# Antibody Fv variants against disease resistance protein At3g14460

The target is disease resistance protein At3g14460 from Ziziphus jujuba var. spinosa.

Target sequence (residues cited without a prefix): MESFPEGGLPSKLKGLLVSKCTSLIKNRNDWNLRALQALEFFDFRDDANVKSFPGKDLLPPTLTWLSIGPLASLKRLDMKELQQLTSLKCLIIKECPKLKKLPRLPASLTCLTINECPALKKRCQREKGKDWNIISHIPRIHIDHEPV

Starting Fv (heavy chain H:, light chain L:, each numbered sequentially): VH: EVQLQESGPSLVKPSQTLSLTCSVTGDSFENDYWSWIRKFPGNKLEYMGYIAPGGLSLYHPSLKSRISITRDTSKNQHYLQLSSVTTEDTATYYCANESLRYWGEGTLVTVSA VL: DIVLTQSPATLSVTPGDSVSLSCRASQSIDISLHWYQQKSHESPRLLIKYSSTLESGIPSRFSGSGSGTDFTLSINSVETEDFGMYFCQQSVESPYTFGGGTKLEIK

This is the structural model for those sequences.
Amino acid sequence: MESFPEGGLPSKLKGLLVSKCTSLIKNRNDWNLRALQALEFFDFRDDANVKSFPGKDLLPPTLTWLSIGPLASLKRLDMKELQQLTSLKCLIIKECPKLKKLPRLPASLTCLTINECPALKKRCQREKGKDWNIISHIPRIHIDHEPV
Amino acid sequence: EVQLQESGPSLVKPSQTLSLTCSVTGDSFENDYWSWIRKFPGNKLEYMGYIAPGGLSLYHPSLKSRISITRDTSKNQHYLQLSSVTTEDTATYYCANESLRYWGEGTLVTVSA
Amino acid sequence: DIVLTQSPATLSVTPGDSVSLSCRASQSIDISLHWYQQKSHESPRLLIKYSSTLESGIPSRFSGSGSGTDFTLSINSVETEDFGMYFCQQSVESPYTFGGGTKLEIK
């Protein structure tokens, strides 16, 4: 989906995959994803411009599944905004080569997958990485397709 | 380690539907993206599309009317269906993960009357 | 679509020679360019991710460089096992696209 549909998004929508659509991040009020009370799955991918994610008030707290990437310019994940995702069970981060560190993640998270993120992988090394204490409580962690 | 294996018929007649299965081991299947790629005679590679976690699919625009990529997480399998095939669809078909780090062995599918 | 143009189409060399393979993108893809080797009757094998990051298990004679639109795969002292096809691939936008390939063959 590359542009905002007339009449808004269906209120019953359970999953949304957005590819190559920087306008979602820049024009978030027009999209109003927070009003989608049934939205459980969100996938944001194939964007070369976004430097931080999600930004203020983008995602509804009903999300149980969040996947991001490839995001070539992404440098930061916003801690405050991710913490608002109190129902989030699974976070998938892939192909974000410039992402260097994780913020504190929501306590609800039971599954974390990090693939093809070399700077982040170094920081998340078991017991040695600077971000290990952020993720060590998560029951299921996969980094580059291997359990941790 | 991640391993992928394609299976399905090697010969399909024009106008029929090509159906292939990819079996995956050694990964968190439901949390990864699963892709199909084909290599035509003459060494041209085409990325056909993928299925994302959560079950949504994205397809190459030229194939959008004929392609379906689906999955069964209980079997660790994902599937390619390509309808209304012609001899132009003769190719070696590969399944792979999204980043194309892990590839199946490939299966040659010939479309011939 | 982002078009990747590889040159030369064929490169004939003697083992021990050093070679460079070119990949040019129709628009900037930053460093989101990946290199694959495919030998006869084999699946593609990933060599280089993100322009210059060598994959585990790939010999150090392989290296990659470039950003933006111009990318190079270099092989220092080609060995007989290196002959085959080489493809570049971009991952900045769907649909992901491949170059047309460079065939590395023995002179």

All structures and binding outcomes described here are computed, and none has been measured in a laboratory.

1. The first swap is E to Q at position L:93, in CDR-L3, where the glutamate lies against the target's K20 and forms a salt bridge with it. The modelled interface is essentially unchanged, so the starting Fv remains the parent sequence, the best design so far and the basis for the next variant. Glutamine keeps the contact with K20 but loses the charge pairing, which suggests that this salt bridge contributes little.

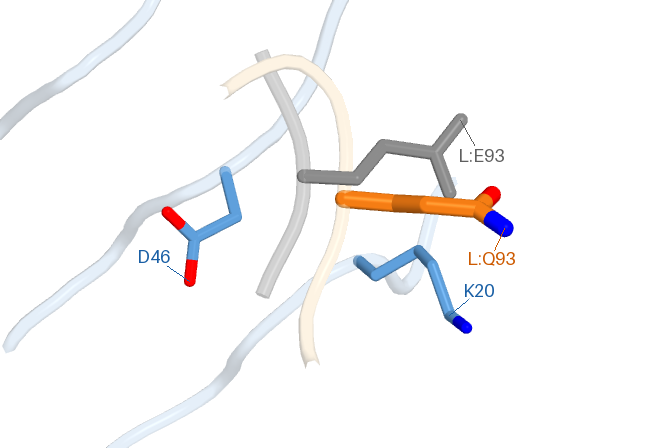
E to Q at position L:93 beside K20 and D46, with the old side chain in gray, the new one in orange and target residues in blue. These views use one predicted model apiece and draw its polar contacts as dashes; the text follows the consensus of the predictions, so the two can differ.

2. This variant swaps L to A at position H:56, in CDR-H2. The leucine rests on G15, L16 and L17, along a target strand. The modelled interface deteriorates, and the swap is dropped. Alanine reaches only L17, and H:N31 also loses contact with W65. A methyl group is probably too short to cover this stretch of strand.

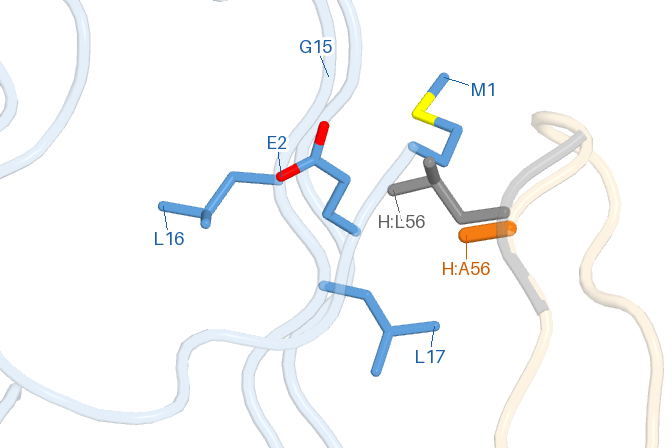
L to A at position H:56, with G15, L16 and L17.

3. Two swaps come together: S to A at position H:28 and L to R at position H:58. The serine, in CDR-H1, sits against H142, while the leucine, in CDR-H2, only grazes L17 and S19. The modelled interface improves, and both swaps enter the parent sequence. Alanine keeps the H142 contact and arginine settles against L17, although H:P53 loses W65. The longer reach of arginine may help, but neither swap can be credited separately.

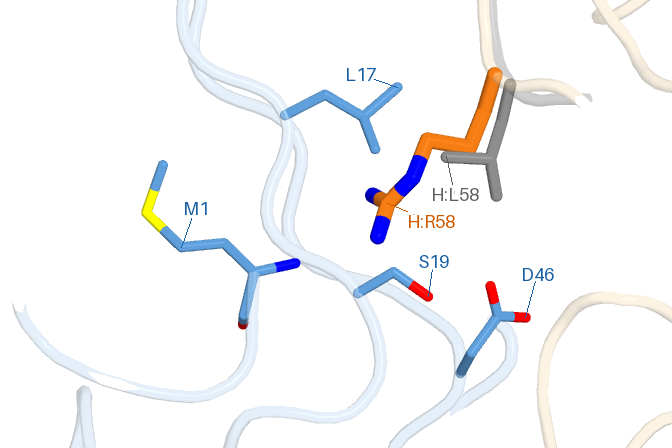
L to R at position H:58, with L17, S19 and D46.

4. Within CDR-H2, L to P at position H:56 is paired with R to T at position H:58. The leucine covers G15, L16 and L17, and the arginine leans on L17. Here the modelled interface deteriorates sharply, and neither swap is kept. Proline touches F41 instead, and threonine hardly reaches L17. Uncovering the strand is a likely cause, and proline may also distort the loop.

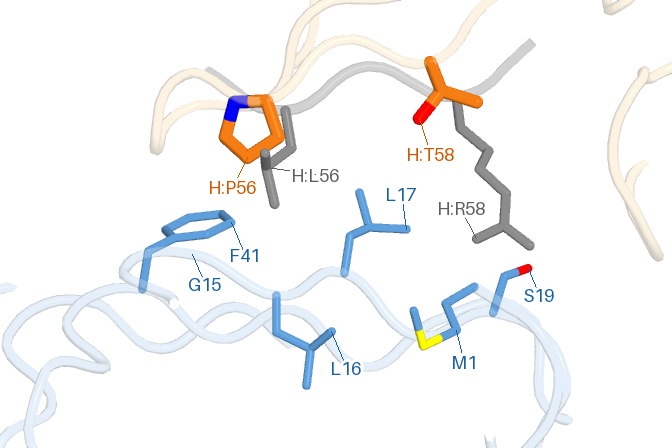
L to P at position H:56 and R to T at position H:58, with G15, L16, L17 and F41.

5. Next is G to F at position H:54, a CDR-H2 glycine in only faint contact with F41. The modelled interface improves, and phenylalanine joins the parent sequence. Its ring lies against E40, F41 and W65, plausibly covering a largely aromatic patch that glycine leaves open. Elsewhere, L:K49 and L:Y50 add contacts with E116, and L:Y50 with E95, while H:D27 loses H145 and H:N31 loses I92.

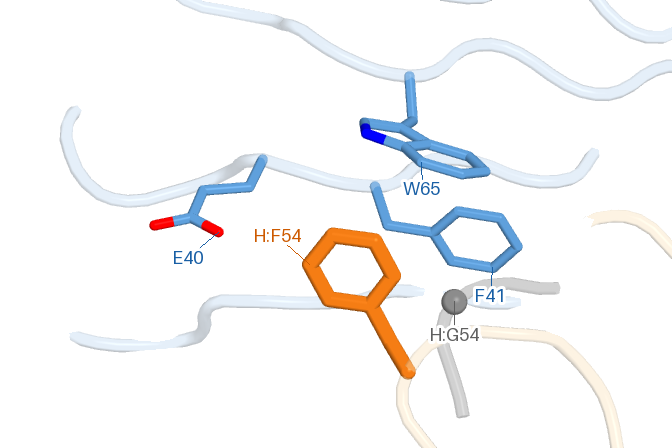
G to F at position H:54, with E40, F41 and W65.

6. In CDR-H3, the swap is R to Q at position H:101, whose arginine forms a salt bridge with E116. The result is a large deterioration of the modelled interface, so arginine stays. Glutamine only brushes E116 and H145, and the hydrogen bonds from H:S99 and L:Y50 to E116 disappear. New CDR-H1 contacts with R140 and W65 do not compensate. The positive charge appears to anchor a wider polar network around E116.

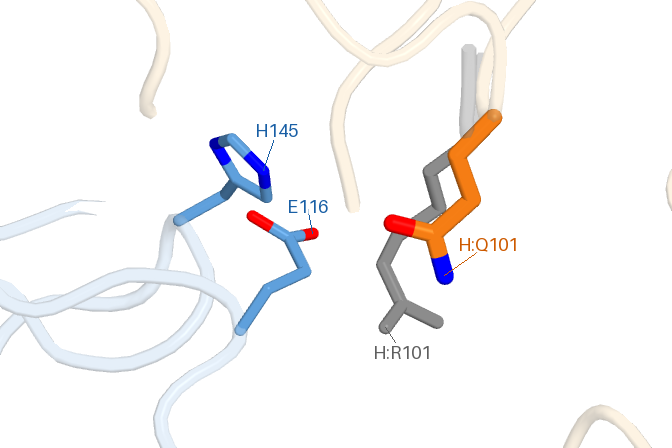
R to Q at position H:101, with E116 and H145.

7. This variant swaps V to H at position L:92, where the CDR-L3 valine touches A48 in a target loop. The modelled interface deteriorates, and the parent sequence stands. Histidine still touches A48, while H:L56 and H:R58 gain contact with L17 and L:Y50 loses its hydrogen bond to the E116 backbone. A compact nonpolar group may suit A48 better, but the local contacts do not explain the result.

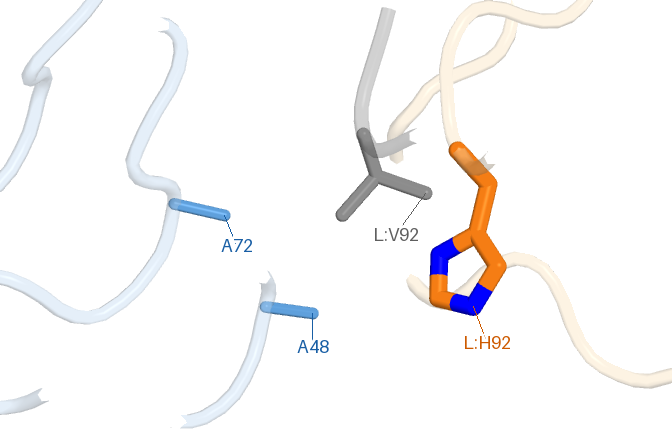
V to H at position L:92, with A48 and A72.

8. L to R at position H:56 is combined with S to V at position L:91. The leucine now contacts G15, L16 and F41, and the CDR-L3 serine just skims P70 and E95. The modelled interface holds about level, and the pair is not adopted. Arginine hydrogen-bonds to the G15 backbone, while valine remains as peripheral as serine. H:N31 gains contacts with W65 and I92, but losses elsewhere include the salt bridge from H:E98 to K94. A long polar side chain may be able to replace leucine here, though the swaps could also offset each other.

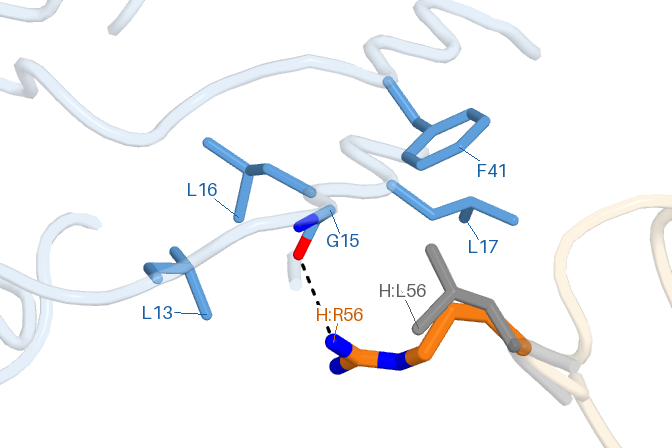
L to R at position H:56, with G15, L16, L17 and F41.

9. The swaps are S to V at position H:99 and E to W at position L:93. The CDR-H3 serine touches and hydrogen-bonds to E116, and the glutamate pairs with K20. With both in place the modelled interface deteriorates, so they are discarded. Valine sits against E95 and E116 with no hydrogen bond, tryptophan spreads over K20, D46 and A48, and H:E98 loses its salt bridge to K94. Since variant 1 tolerates losing the K20 salt bridge, the missing hydroxyl is a reasonable suspect, but the bulky tryptophan cannot be excluded.

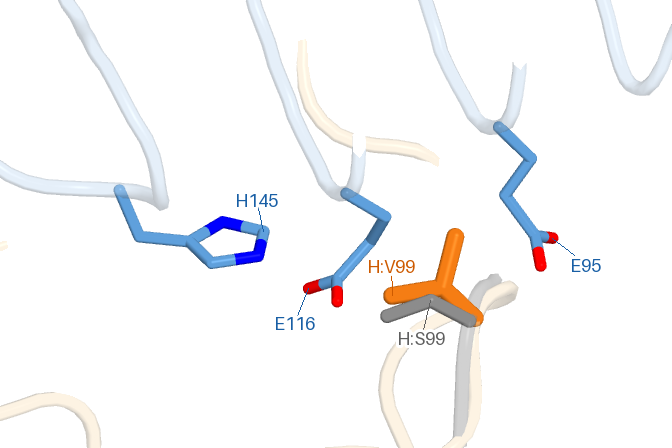
S to V at position H:99, with E95, E116 and H145.

10. E to S at position H:98 replaces a CDR-H3 glutamate that forms salt bridges with R45 and K94 while lying close to the similarly charged E95. The modelled interface deteriorates severely, and glutamate is retained. Serine makes only glancing contact with E95, and CDR-H2 loses contacts with G15, E40 and F41. Despite new hydrogen bonds elsewhere, the trade is poor: pairing with the basic patch seems to outweigh any repulsion from E95.

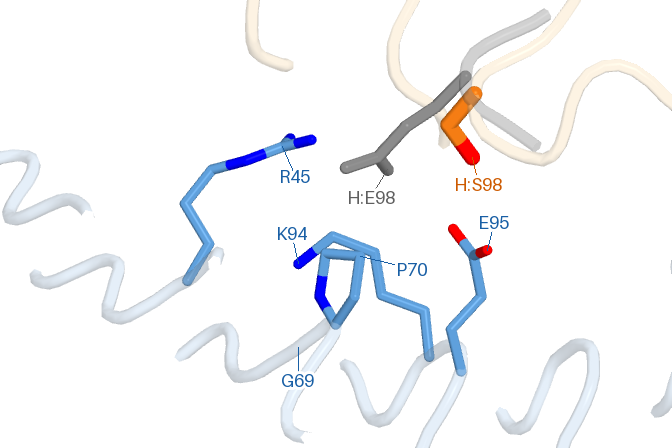
E to S at position H:98, with R45, K94 and E95.

11. This variant combines D to M at position L:30 with Y to E at position L:50. The CDR-L1 aspartate forms a salt bridge with K98. The CDR-L2 tyrosine lies across E95, P97, E116 and P118 and hydrogen-bonds to the E116 backbone. The modelled interface deteriorates greatly, and both swaps are dropped. Methionine touches A48 in place of K98, glutamate finds no stable partner, and CDR-L3 loses contacts with A48 and D46. The lost salt bridge, the lost ring and a new negative charge near acidic residues could each contribute.

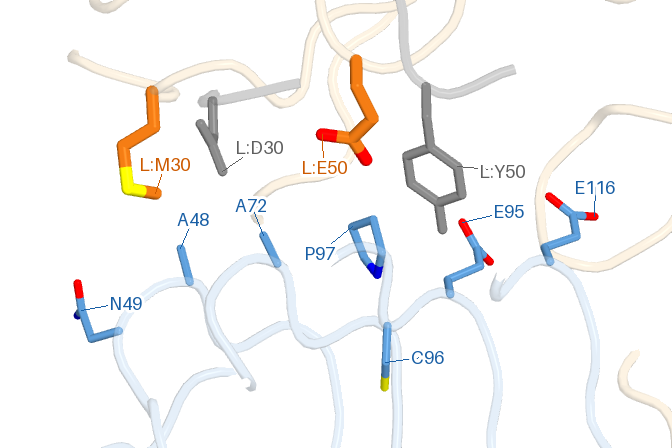
Y to E at position L:50 and D to M at position L:30, with A48, E95, P97 and E116.

12. R to N at position H:101 again replaces the arginine paired with E116. The modelled interface deteriorates, leaving the parent sequence as it is. Asparagine hydrogen-bonds to H145, but H:S99 and L:Y50 lose their hydrogen bonds to E116, and the acidic L:E55 now lies near that glutamate. Together with variant 6, this suggests that a neutral amide cannot stand in for the long, positive side chain.

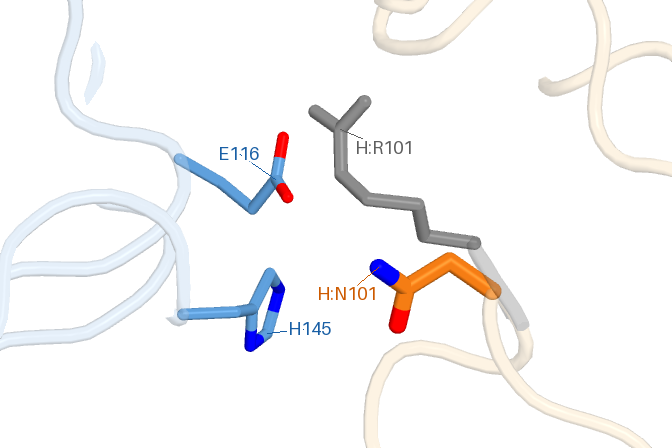
R to N at position H:101, with E116 and H145.

13. In CDR-H1, the swap is N to V at position H:31, where asparagine is in marginal contact with W65, I92, C111 and T113. The modelled interface improves, and valine is carried forward. It rests on W65, as its neighbour H:E30 now does, while H:D32 gains a hydrogen bond to N115 and H:R58 one to the L17 backbone. A small hydrophobic group probably suits the tryptophan ring better than an amide. The gain comes despite the loss of salt bridges from H:E98 to K94 and from L:K49 to E95.

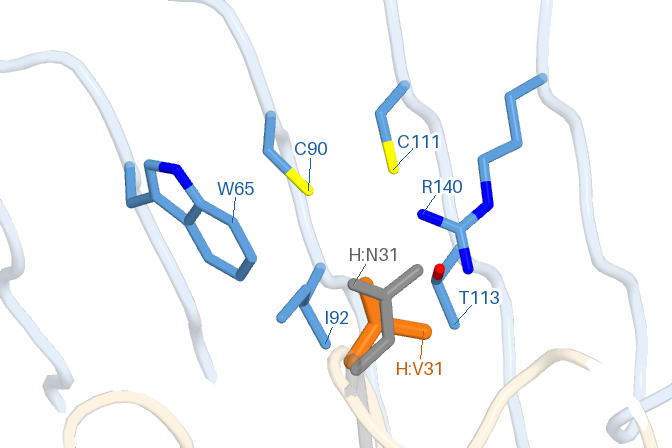
N to V at position H:31, with W65, I92, C111 and T113.

14. D to E at position H:32 lengthens a CDR-H1 side chain that hydrogen-bonds to N115 and H145. Little changes in the modelled interface, and aspartate stays. Glutamate preserves those bonds and also lies against H145, so the site seems to accept an acidic group at either length.

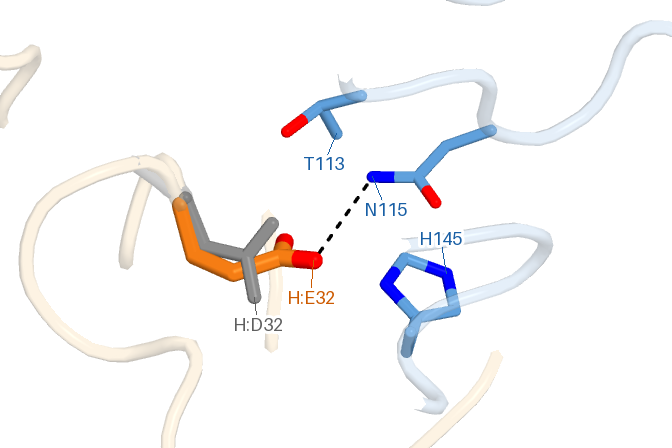
D to E at position H:32, with T113, N115 and H145.

15. The swap S to D at position L:94 alters a CDR-L3 serine that hydrogen-bonds to D46 through both its backbone and its side chain. The modelled interface deteriorates, and serine is kept. Aspartate still touches D46 but makes neither bond, and L:E93 loses its own D46 contact. Replacing a hydrogen-bond donor with a like charge is the probable cause.

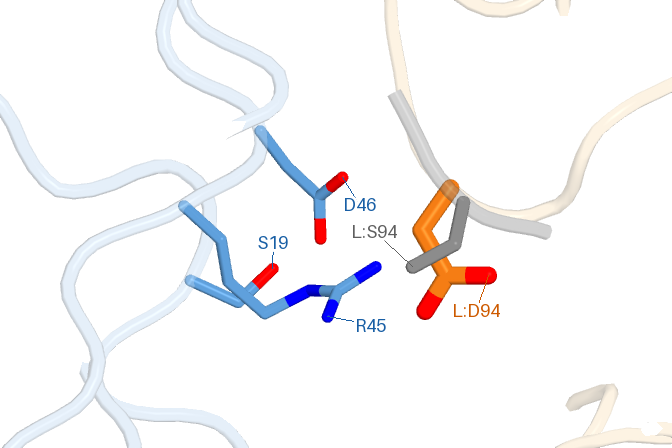
S to D at position L:94, with S19, R45 and D46.

16. This variant swaps R to N at position H:58, where arginine rests on L17 and hydrogen-bonds to its backbone. The modelled interface is about as good as before, and the parent sequence keeps arginine. Asparagine scarcely reaches L17 and S19, which implies that the arginine's contacts are dispensable and cautions against crediting them for variant 3.

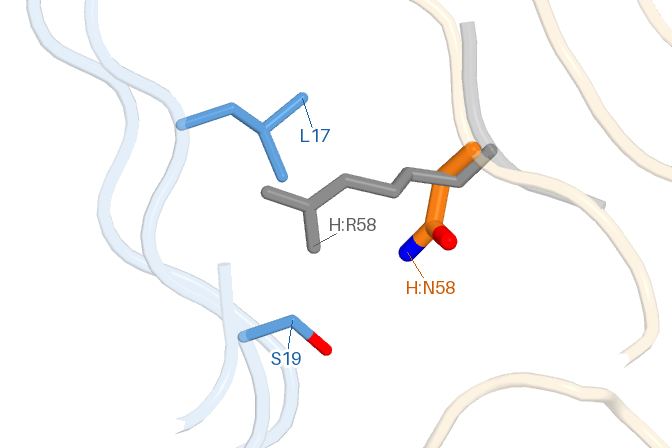
R to N at position H:58, with L17 and S19.

The best design overall is variant 13. It carries S to A at position H:28, N to V at position H:31, G to F at position H:54 and L to R at position H:58, with the light chain unchanged. Its modelled interface improves greatly on that of the starting Fv and is predicted with confidence.

Final sequence: VH: EVQLQESGPSLVKPSQTLSLTCSVTGDAFEVDYWSWIRKFPGNKLEYMGYIAPFGLSRYHPSLKSRISITRDTSKNQHYLQLSSVTTEDTATYYCANESLRYWGEGTLVTVSA VL: DIVLTQSPATLSVTPGDSVSLSCRASQSIDISLHWYQQKSHESPRLLIKYSSTLESGIPSRFSGSGSGTDFTLSINSVETEDFGMYFCQQSVESPYTFGGGTKLEIK

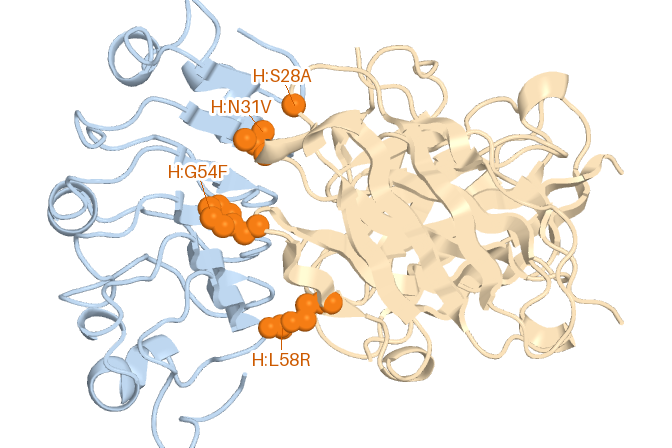
The whole final complex, with the target in pale blue, the binder in pale orange and the side chains that differ from the start as orange spheres.

Against this target, the predictions favor hydrophobic cover over F41 and W65, supplied by an aromatic ring at H:54 and a small nonpolar side chain at H:31. These are the gains traceable to single swaps. Nearby, H:56 appears to need enough length to reach the strand around G15, and valine is preferred to histidine at L:92, opposite A48.

On the polar surface, the predictions favor complementary charges, most clearly arginine at H:101 for E116 and glutamate at H:98 for R45, along with a serine hydroxyl at L:94 for D46. Evidence from paired swaps, which is less certain, supports keeping serine at H:99 for E116, tyrosine at L:50 over P97 and P118, and aspartate at L:30 for K98. H:Y33 and H:Y50 contact D43 and R45, respectively, in both the starting and final designs but are untested. There is latitude for glutamine at L:93, glutamate at H:32 and asparagine at H:58.

The predictions argue against neutralizing H:98 or H:101, shortening H:56, or placing an acid against D46. They also give no reason to add contact for its own sake, especially at the cost of a hydrogen bond to E116.